# Antibody mutations against a Thalassotalea DUF3019 protein

The target is a DUF3019 domain-containing protein from Thalassotalea, possibly one domain of it: MRFKLGVKRWLLIAGILSQPLVNAQEVVLNISPTICIVNKMGEPCTMTVNVNWQTPNAGNYCLYQDAEQLTCWQNTASIATRLNIHLQQNMMFSLRDQETILAQKQIRVNASAPRKFRRKLRAQWSVF

The starting antibody Fv, with its heavy chain (HC) and light chain (LC) each numbered sequentially: VH: QVQLQQPGAELVKPGASVKLSCKASGYSFEYDATHWVKQRPGHGLEWIGEIVVGEDFINYNEKIQKKATLTADKSSSTAFMQLSSLTSEDSAVYYCARTGIYDPTMVWGAGTTVTVSS VL: DILLTQSPAILSVSPGERVSFSCRASQSVGKFLHWYQQRTNGSPRLLIKYGTTLESGIPSRFSGSGSGTDFTLSINSVESEDIANYYCQQILITPLTFGSGTKLEIK

Predicted structure:
């Protein structure tokens, strides 16, 4: 299964529906893309990400950006959604049950390549 | 400059389907999201869904009766929304709007007024 | 889904008065809230982005404040051209949602 921008909601869940209950204890957190691009390092970065997570049992879970709570879901065992984030530096995103961290993913901030290089690379590749 | 062109009006009969178009220019149609928003007369704004052509990604508002099918044609930079099994409750203005992956502010089209007449 | 509650439903004021529009989110949206003006028969026009940032080309009499769950749009001296409906929109997470709107009337 590919975890890219543009994947349909069900793609992350399909493997779980066939799994026995013993394997349902694993927590999965996927966020993509994992790199936020700025024109110049030090500039704030805003980016749209796909967020998919699942837990063994429905519960109340929140997504955090470092110590800041972004959003929460109640009585939920899985989610596939799009989220806008804002960061000025590499930051850790975590899915939590109250204060307990269940899974984490780092998102990094990188400076873009010069415009002429970006245009050339895009012309040679299909989609990233 | 980002621009979204929509036809002004569509008159359709109950039970029929209509395919609304949204022609984009001035941005990377393949990588940006195209959104659709419904506004019934005297009502607020309701997000229908989004499509990102280059990622084969479509996201619908799950709380709305699924009447919409989102598609796009990359070669003409045109997004489409087909509305099926139309009733009078589907009479509304339908906007398309664009957000960028690094700039999630919406740029709006002028909207298409759909009238479902008996 | 994040519910946006706008109040009041109708504001009726005289030209030159200061007005404030309230938008309250059912859970925090951080700074991911926009304000729109919609005139009769018009499409939504972005006024304030990210809670507080004035959009280019919007008159400086408009301002926004707040973050998290409580947001305010203000017009410091209302003009007749400001007759419109005003909507907040959260863009933190899909499904994207809008407030029910506040209608501004000029006496």
């Amino acid at each position: 299964m590919r975890f890219k921008l543009g994947v349909k909601r069900w793609l992350l869940i399909a493997g779980i529906l066939s799994q026995p209950l013993v394997n349902a204890q694993e927590v999965v957190l996927n966020i993509s893309p994992t790199i936020c691009i700025v024109n110049k390092m030090g500039e704030p970065c805003t980016m749209t990400v796909n967020v998919n997570w699942q837990t063994p049992n429905a519960g109340n879970y929140c997504l955090y950006q470092d110590a800041e709570q972004l959003t929460c879901w109640q009585n939920t065992a899985s989610i596939a959604t799009r989220l806008n984030i804002h960061l000025q530096q590499n930051m850790m995103f975590s899915l939590r049950d109250q204060e307990t961290i269940l899974a984490q993913k780092q998102i990094r901030v990188n400076a873009s390549a010069p415009r002429k290089f970006r245009r050339k690379l895009r012309a040679q590749w299909s989609v990233f | 400059q980002v621009q979204l062109q929509q036809p002004g009006a569509e008159l359709v009969k109950p039970g029929a389907s209509v395919k609304l178009s949204c022609k984009a220019s001035g941005y990377s149609f393949e990588y940006d999201a195209t959104h659709w928003v419904k506004q019934r007369p005297g009502h607020g704004l309701e997000w229908i869904g989004e499509i990102v052509v280059g990622e084969d990604f479509i996201n619908y508002n799950e709380k709305i009766q699924k009447k919409a099918t989102l598609t796009a044609d990359k070669s003409s930079s045109t997004a489409f929304m087909q509305l099926s099994s139309l009733t009078s409750e589907d009479s509304a203005v339908y906007y398309c709007a664009r957000t960028g992956i690094y700039d999630p502010t919406m740029v709006w089209g002028a909207g298409t007024t759909v009238t479902v007449s008996s | 889904d994040i519910l946006l509650t706008q109040s009041p439903a109708i504001l009726s004021v005289s030209p030159g008065e200061r007005v404030s529009f309230s938008c309250r989110a059912s859970q925090s949206v951080g700074k991911f809230l926009h304000w729109y003006q919609q005139r009769t028969n018009g499409s939504p026009r972005l006024l304030i982005k990210y809670g507080t940032t004035l959009e280019s080309g919007i008159p400086s009499r408009f301002s926004g404040s707040g973050s998290g769950t409580d947001f305010t749009l203000s017009i410091n001296s209302v003009e007749s051209e400001d007759i419109a409906n005003y909507y907040c929109q959260q863009i933190l997470i899909t499904p994207l949602t809008f407030g029910s709107g506040t209608k501004l009337e000029i006496k």

All structures and binding effects here are computed; none has been measured.

## HC I101V and LC F32Y

HC Ile101 touches the target's Pro33 and shares a backbone hydrogen bond with its Thr48, while LC Phe32 lies against target Asn84, Ile85 and His86. What happens when they become valine and tyrosine?

Prediction: The candidate ranks worse than the starting design, which stays. HC Val101 keeps the backbone bond but loses Pro33. LC Tyr32 trades packing on His86 for hydrogen bonds to the backbone of Ile85 and His86. Lost packing at either site may be responsible.

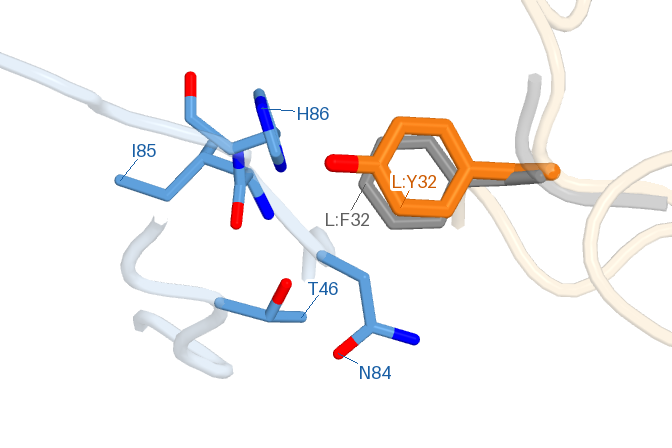
LC F32Y beside target Thr46, Asn84, Ile85 and His86, with the old side chain gray, the new one orange and target residues blue. Throughout, dashed lines are the polar contacts of just the one model drawn; the text counts only contacts that most of the models share.

## HC F57Y and LC K31S

HC Phe57 rests on target Arg82, and LC Lys31 both touches and hydrogen-bonds to target His86. How do tyrosine and serine compare?

Prediction: The ranking holds about level, and neither mutation is kept. HC Tyr57 still meets Arg82 and LC Ser31 still bonds to His86, which may offset some lost packing.

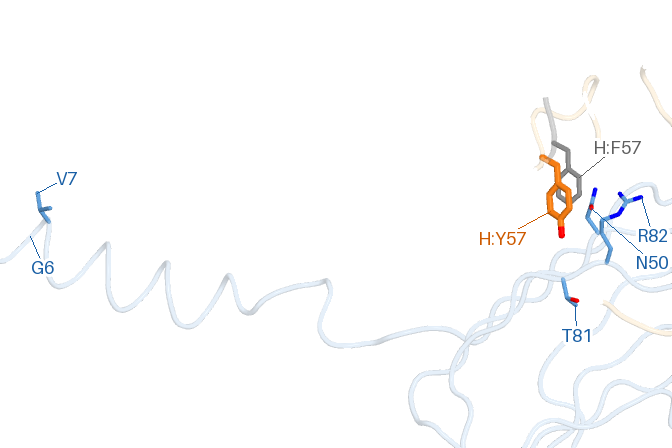
HC F57Y with target Asn50, Thr81 and Arg82.

## HC Y31F, HC P104I and LC F32Y

HC Tyr31 has no steady target contact, HC Pro104 sits against target Thr46 and Asn84, and LC Phe32 covers Asn84 through His86. What does changing all three do?

Prediction: This is predicted to diminish binding greatly, so the start stands. The antibody shifts on the target. HC Phe31 finds no lasting partner, HC Ile104 loses Thr46, and LC Tyr32 hydrogen-bonds to the His86 backbone instead of packing there. Removing the rigid proline may unsettle CDR-H3.

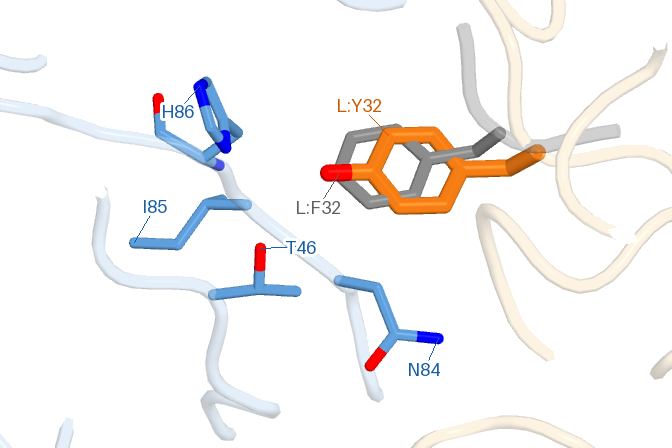
LC F32Y with target Thr46, Asn84, Ile85 and His86.

## HC Y31D and HC P104L

What if HC Tyr31, which has no lasting target contact, becomes aspartate, and HC Pro104, against target Thr46 and Asn84, becomes leucine?

Prediction: The pair ranks far worse and is dropped. HC Asp31 makes no steady contact and HC Leu104 keeps both neighbors, so contacts do not explain the fall. Loop shape or the added charge could matter.

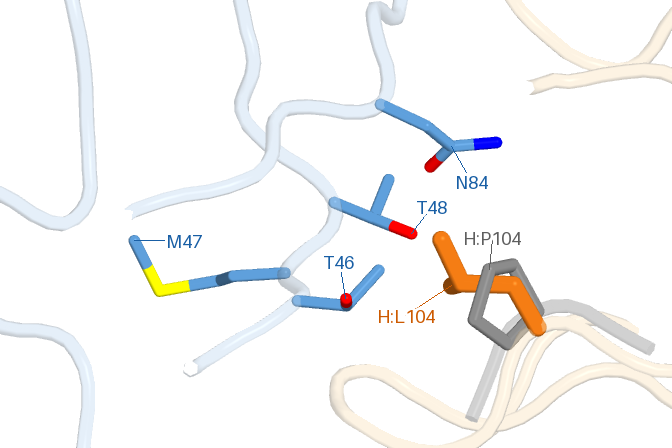
HC P104L with target Thr46, Met47, Thr48 and Asn84.

## LC G30K

LC Gly30, in CDR-L1, has no regular partner on the target. What difference does a lysine make?

Prediction: The ranking barely moves, and the start is retained. LC Lys30 forms a salt bridge with target Glu68, hydrogen-bonds to Gln65, and touches Glu68 and Leu70. The cost of immobilizing a flexible side chain and stripping away its water may cancel these gains.

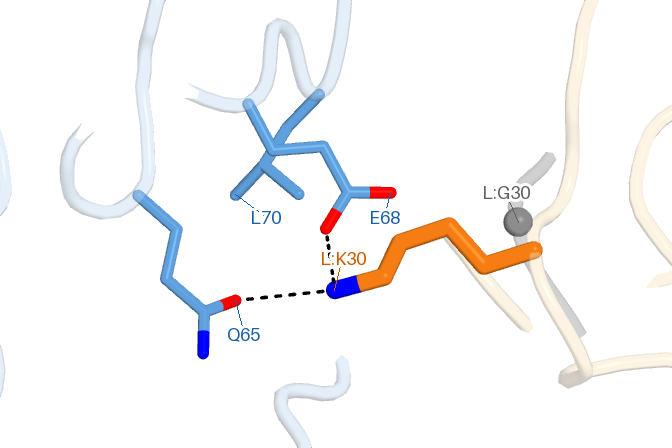
LC G30K with target Gln65, Glu68 and Leu70.

## LC F32D

The ring of LC Phe32 spans target Asn84, Ile85 and His86. How does a small, charged aspartate fare there?

Prediction: Binding is predicted to stay about the same, and the mutation is left behind. LC Asp32 gives up Asn84 and Ile85 but touches and hydrogen-bonds to His86. That bond, and a new salt bridge from HC Glu55 to target Arg82, may compensate.

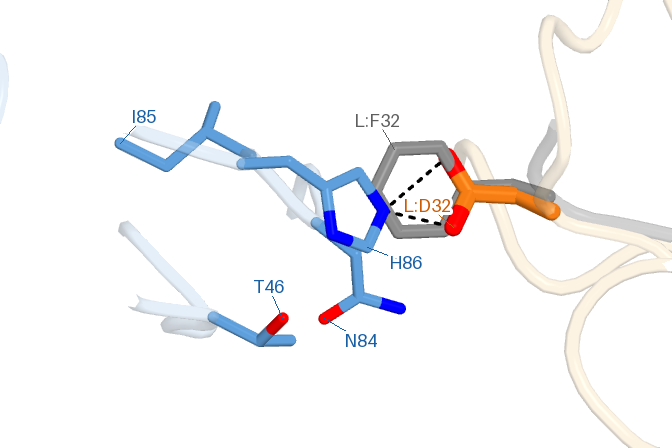
LC F32D with target Thr46, Asn84, Ile85 and His86.

## HC F57W and HC I101Q

HC Phe57, in CDR-H2, meets only target Arg82. HC Ile101, in CDR-H3, touches target Pro33 and pairs with the Thr48 backbone. What follows from tryptophan and glutamine?

Prediction: Together they are predicted to boost binding, giving a new best design so far. HC Trp57 spreads across target Ala80, Thr81 and Arg82, and HC Glu55 gains a salt bridge to Arg82. HC Gln101 loses Pro33 but keeps the backbone bond. The larger ring plausibly covers this strand better, though neither mutation is tested alone.

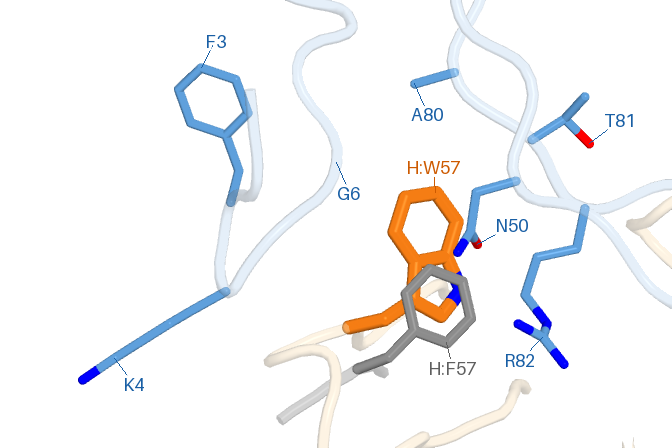
HC F57W with target Asn50, Ala80, Thr81 and Arg82.

## HC W57Y, HC Q101Y and HC P104F

HC Trp57 covers target Ala80 through Arg82, HC Gln101 bonds to the Thr48 backbone, and HC Pro104 contacts Thr46 and Asn84. How do two tyrosines and a phenylalanine perform?

Prediction: They rank far worse than the best design so far and are discarded. HC Tyr101 adds target Pro33, but HC Tyr57 keeps only Arg82, HC Phe104 loses Thr46, and HC Tyr102 leaves Met47. Reduced coverage and a reshaped CDR-H3 may both contribute.

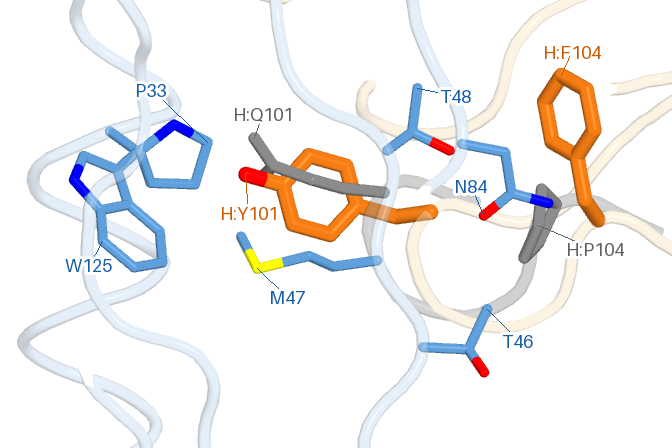
HC Q101Y and HC P104F with target Pro33, Thr46, Met47, Thr48 and Asn84.

## LC S28K

LC Ser28 only grazes target Leu70. Does lysine change anything?

Prediction: The candidate ranks about even and is not adopted. LC Lys28 also just brushes Leu70, while LC Gln27 swaps a hydrogen bond to the target's Cys72 backbone for one to Thr71. The position seems too peripheral to matter much.

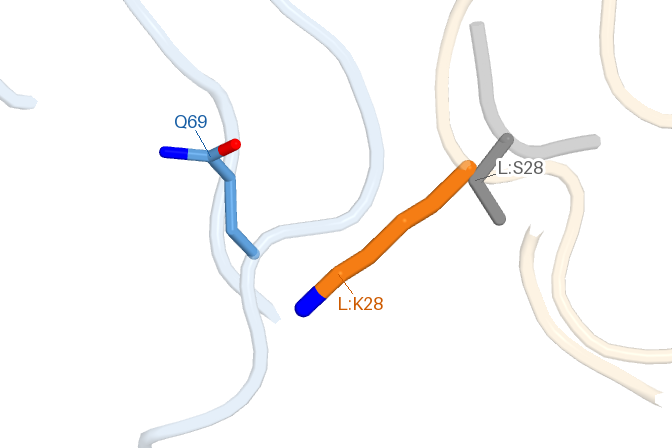
LC S28K with target Gln69.

## LC L92F

LC Leu92, in CDR-L3, lies against target Leu83 and shares a backbone hydrogen bond with Asn84. What is the effect of an aromatic ring?

Prediction: It ranks better and joins the best design so far. LC Phe92 keeps both interactions and also reaches target Leu70, probably burying more hydrophobic surface between the two leucines. Elsewhere, HC Gln101 picks up target Pro33 and LC Ile93 loses Trp73.

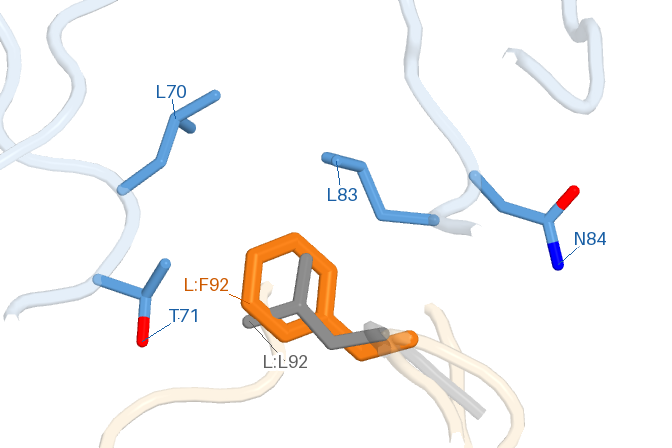
LC L92F with target Leu70, Thr71, Leu83 and Asn84.

## HC Y102R, HC P104I and LC K31I

HC Tyr102 contacts target Ile37 and Met47, and HC Pro104 contacts Thr46 and Asn84. LC Lys31 hydrogen-bonds to Thr46 and His86, also resting on the latter. What comes of arginine and two isoleucines?

Prediction: Little changes in the ranking, so none is kept. HC Arg102 hydrogen-bonds to the Ile37 backbone and, through its own backbone, to Thr46. HC Ile104 meets Met47 and Asn84, while LC Ile31 retains only packing on His86. The new bonds may balance the losses, so replacing the proline is not always costly.

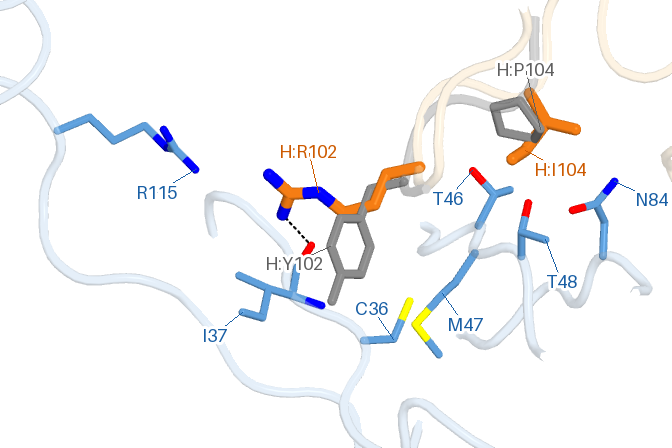
HC Y102R and HC P104I with target Ile37, Thr46, Met47 and Asn84.

## HC P104F and LC F92L

HC Pro104 adjoins target Thr46 and Asn84, while LC Phe92 bridges Leu70 and Leu83. What if the first becomes phenylalanine and the second returns to leucine?

Prediction: The combination is predicted to diminish binding sharply and is set aside. HC Phe104 adds target Met47, but LC Leu92 loses Leu70, and LC Phe32 loses Thr46 and His86. The reversion probably costs something, and the bulky HC ring may displace its neighbors.

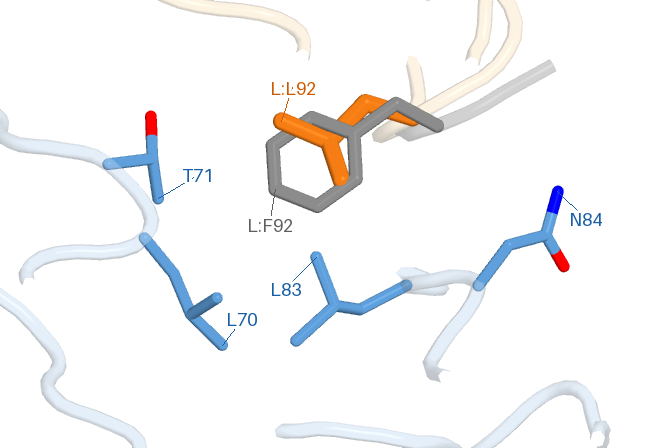
LC F92L with target Leu70, Thr71, Leu83 and Asn84.

## HC Y102R, HC P104I and LC F32I

HC Tyr102 touches target Ile37 and Met47, HC Pro104 touches Thr46 and Asn84, and LC Phe32 meets Thr46 and Asn84 through His86. How does this set of replacements rank?

Prediction: It ranks far worse, leaving the best design so far unchanged. HC Ile104 keeps both contacts, but LC Ile32 loses Thr46, and HC Arg102 merely touches Ile37. Without the hydrogen bonds it made alongside LC K31I, the arginine may be poorly compensated.

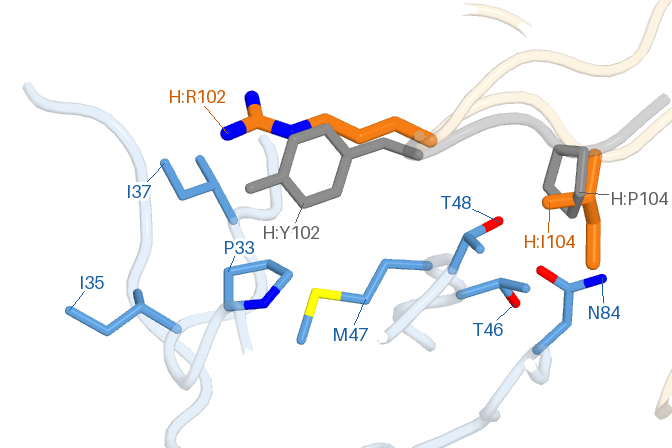
HC Y102R and HC P104I with target Ile37, Thr46, Met47 and Asn84.

## LC G30K, LC K31N and LC Y50G

LC Gly30 lacks a steady partner, LC Lys31 hydrogen-bonds to target Thr46 and His86, and LC Tyr50, in CDR-L2, leans on Thr46. What happens with lysine, asparagine and glycine?

Prediction: The trio is predicted to boost binding and is carried forward. LC Lys30 engages target Gln65 and Glu68, LC Asn31 holds His86 only, and LC Gly50 has no steady contact. HC Trp57 extends to target Asn50 and Asn52. Since LC G30K alone made little difference earlier, the smaller side chains may let the antibody settle differently, but the credit cannot be divided.

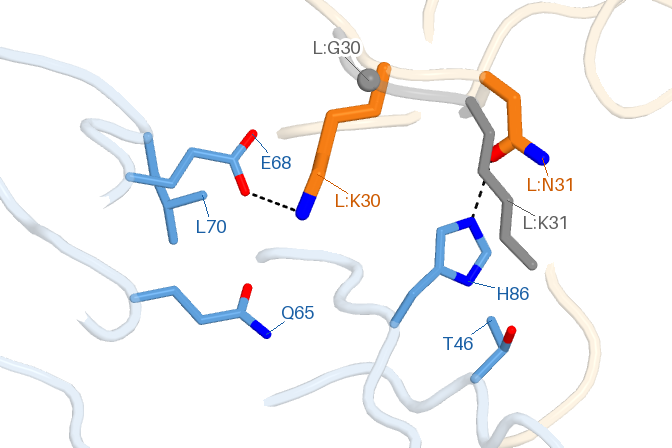
LC K31N and LC G30K with target Thr46, Gln65, Glu68, Leu70 and His86.

## The best design overall

The final design carries HC F57W and I101Q with LC G30K, K31N, Y50G and L92F. It ranks far better than the start, and its interface is predicted with confidence.

Its sequence: VH: QVQLQQPGAELVKPGASVKLSCKASGYSFEYDATHWVKQRPGHGLEWIGEIVVGEDWINYNEKIQKKATLTADKSSSTAFMQLSSLTSEDSAVYYCARTGQYDPTMVWGAGTTVTVSS VL: DILLTQSPAILSVSPGERVSFSCRASQSVKNFLHWYQQRTNGSPRLLIKGGTTLESGIPSRFSGSGSGTDFTLSINSVESEDIANYYCQQIFITPLTFGSGTKLEIK

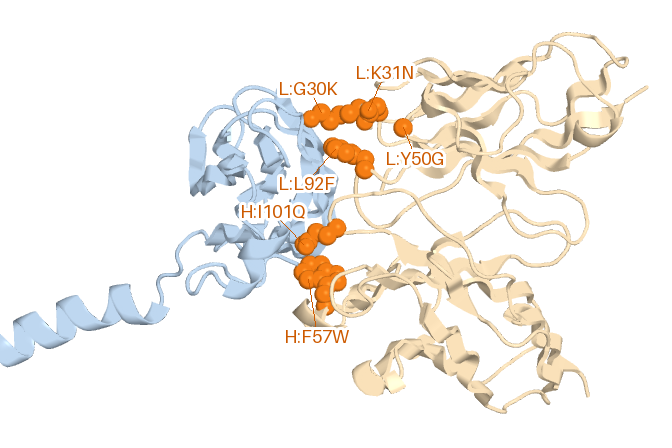
The whole final complex, with the target pale blue, the antibody pale orange and side chains that differ from the start as orange spheres.

## What does this target want from a binder?

The predictions favor backbone pairing with the target's strands: LC Ile91, Phe92 and Thr94 hold Thr81, Arg82 and Asn84, while HC Gln101 holds Thr48. They also favor broad aromatic cover. LC Phe92 across target Leu70 and Leu83 is the only gain traced to a single mutation, and HC Trp57 over Ala80 through Arg82 belongs to another improvement.

In the best model, acidic HC Glu50 and Glu55 pair with target Arg82, basic LC Lys30 pairs with Glu68, and polar LC Asn31 bonds to His86. New polar contacts alone do not guarantee a better ranking.

The predictions favor keeping HC Pro104: all but one candidate replacing it with a larger hydrophobic residue rank far worse, though always alongside other mutations. They give no reason to replace HC Tyr102 or LC Phe32, or to add charge at the peripheral LC Ser28.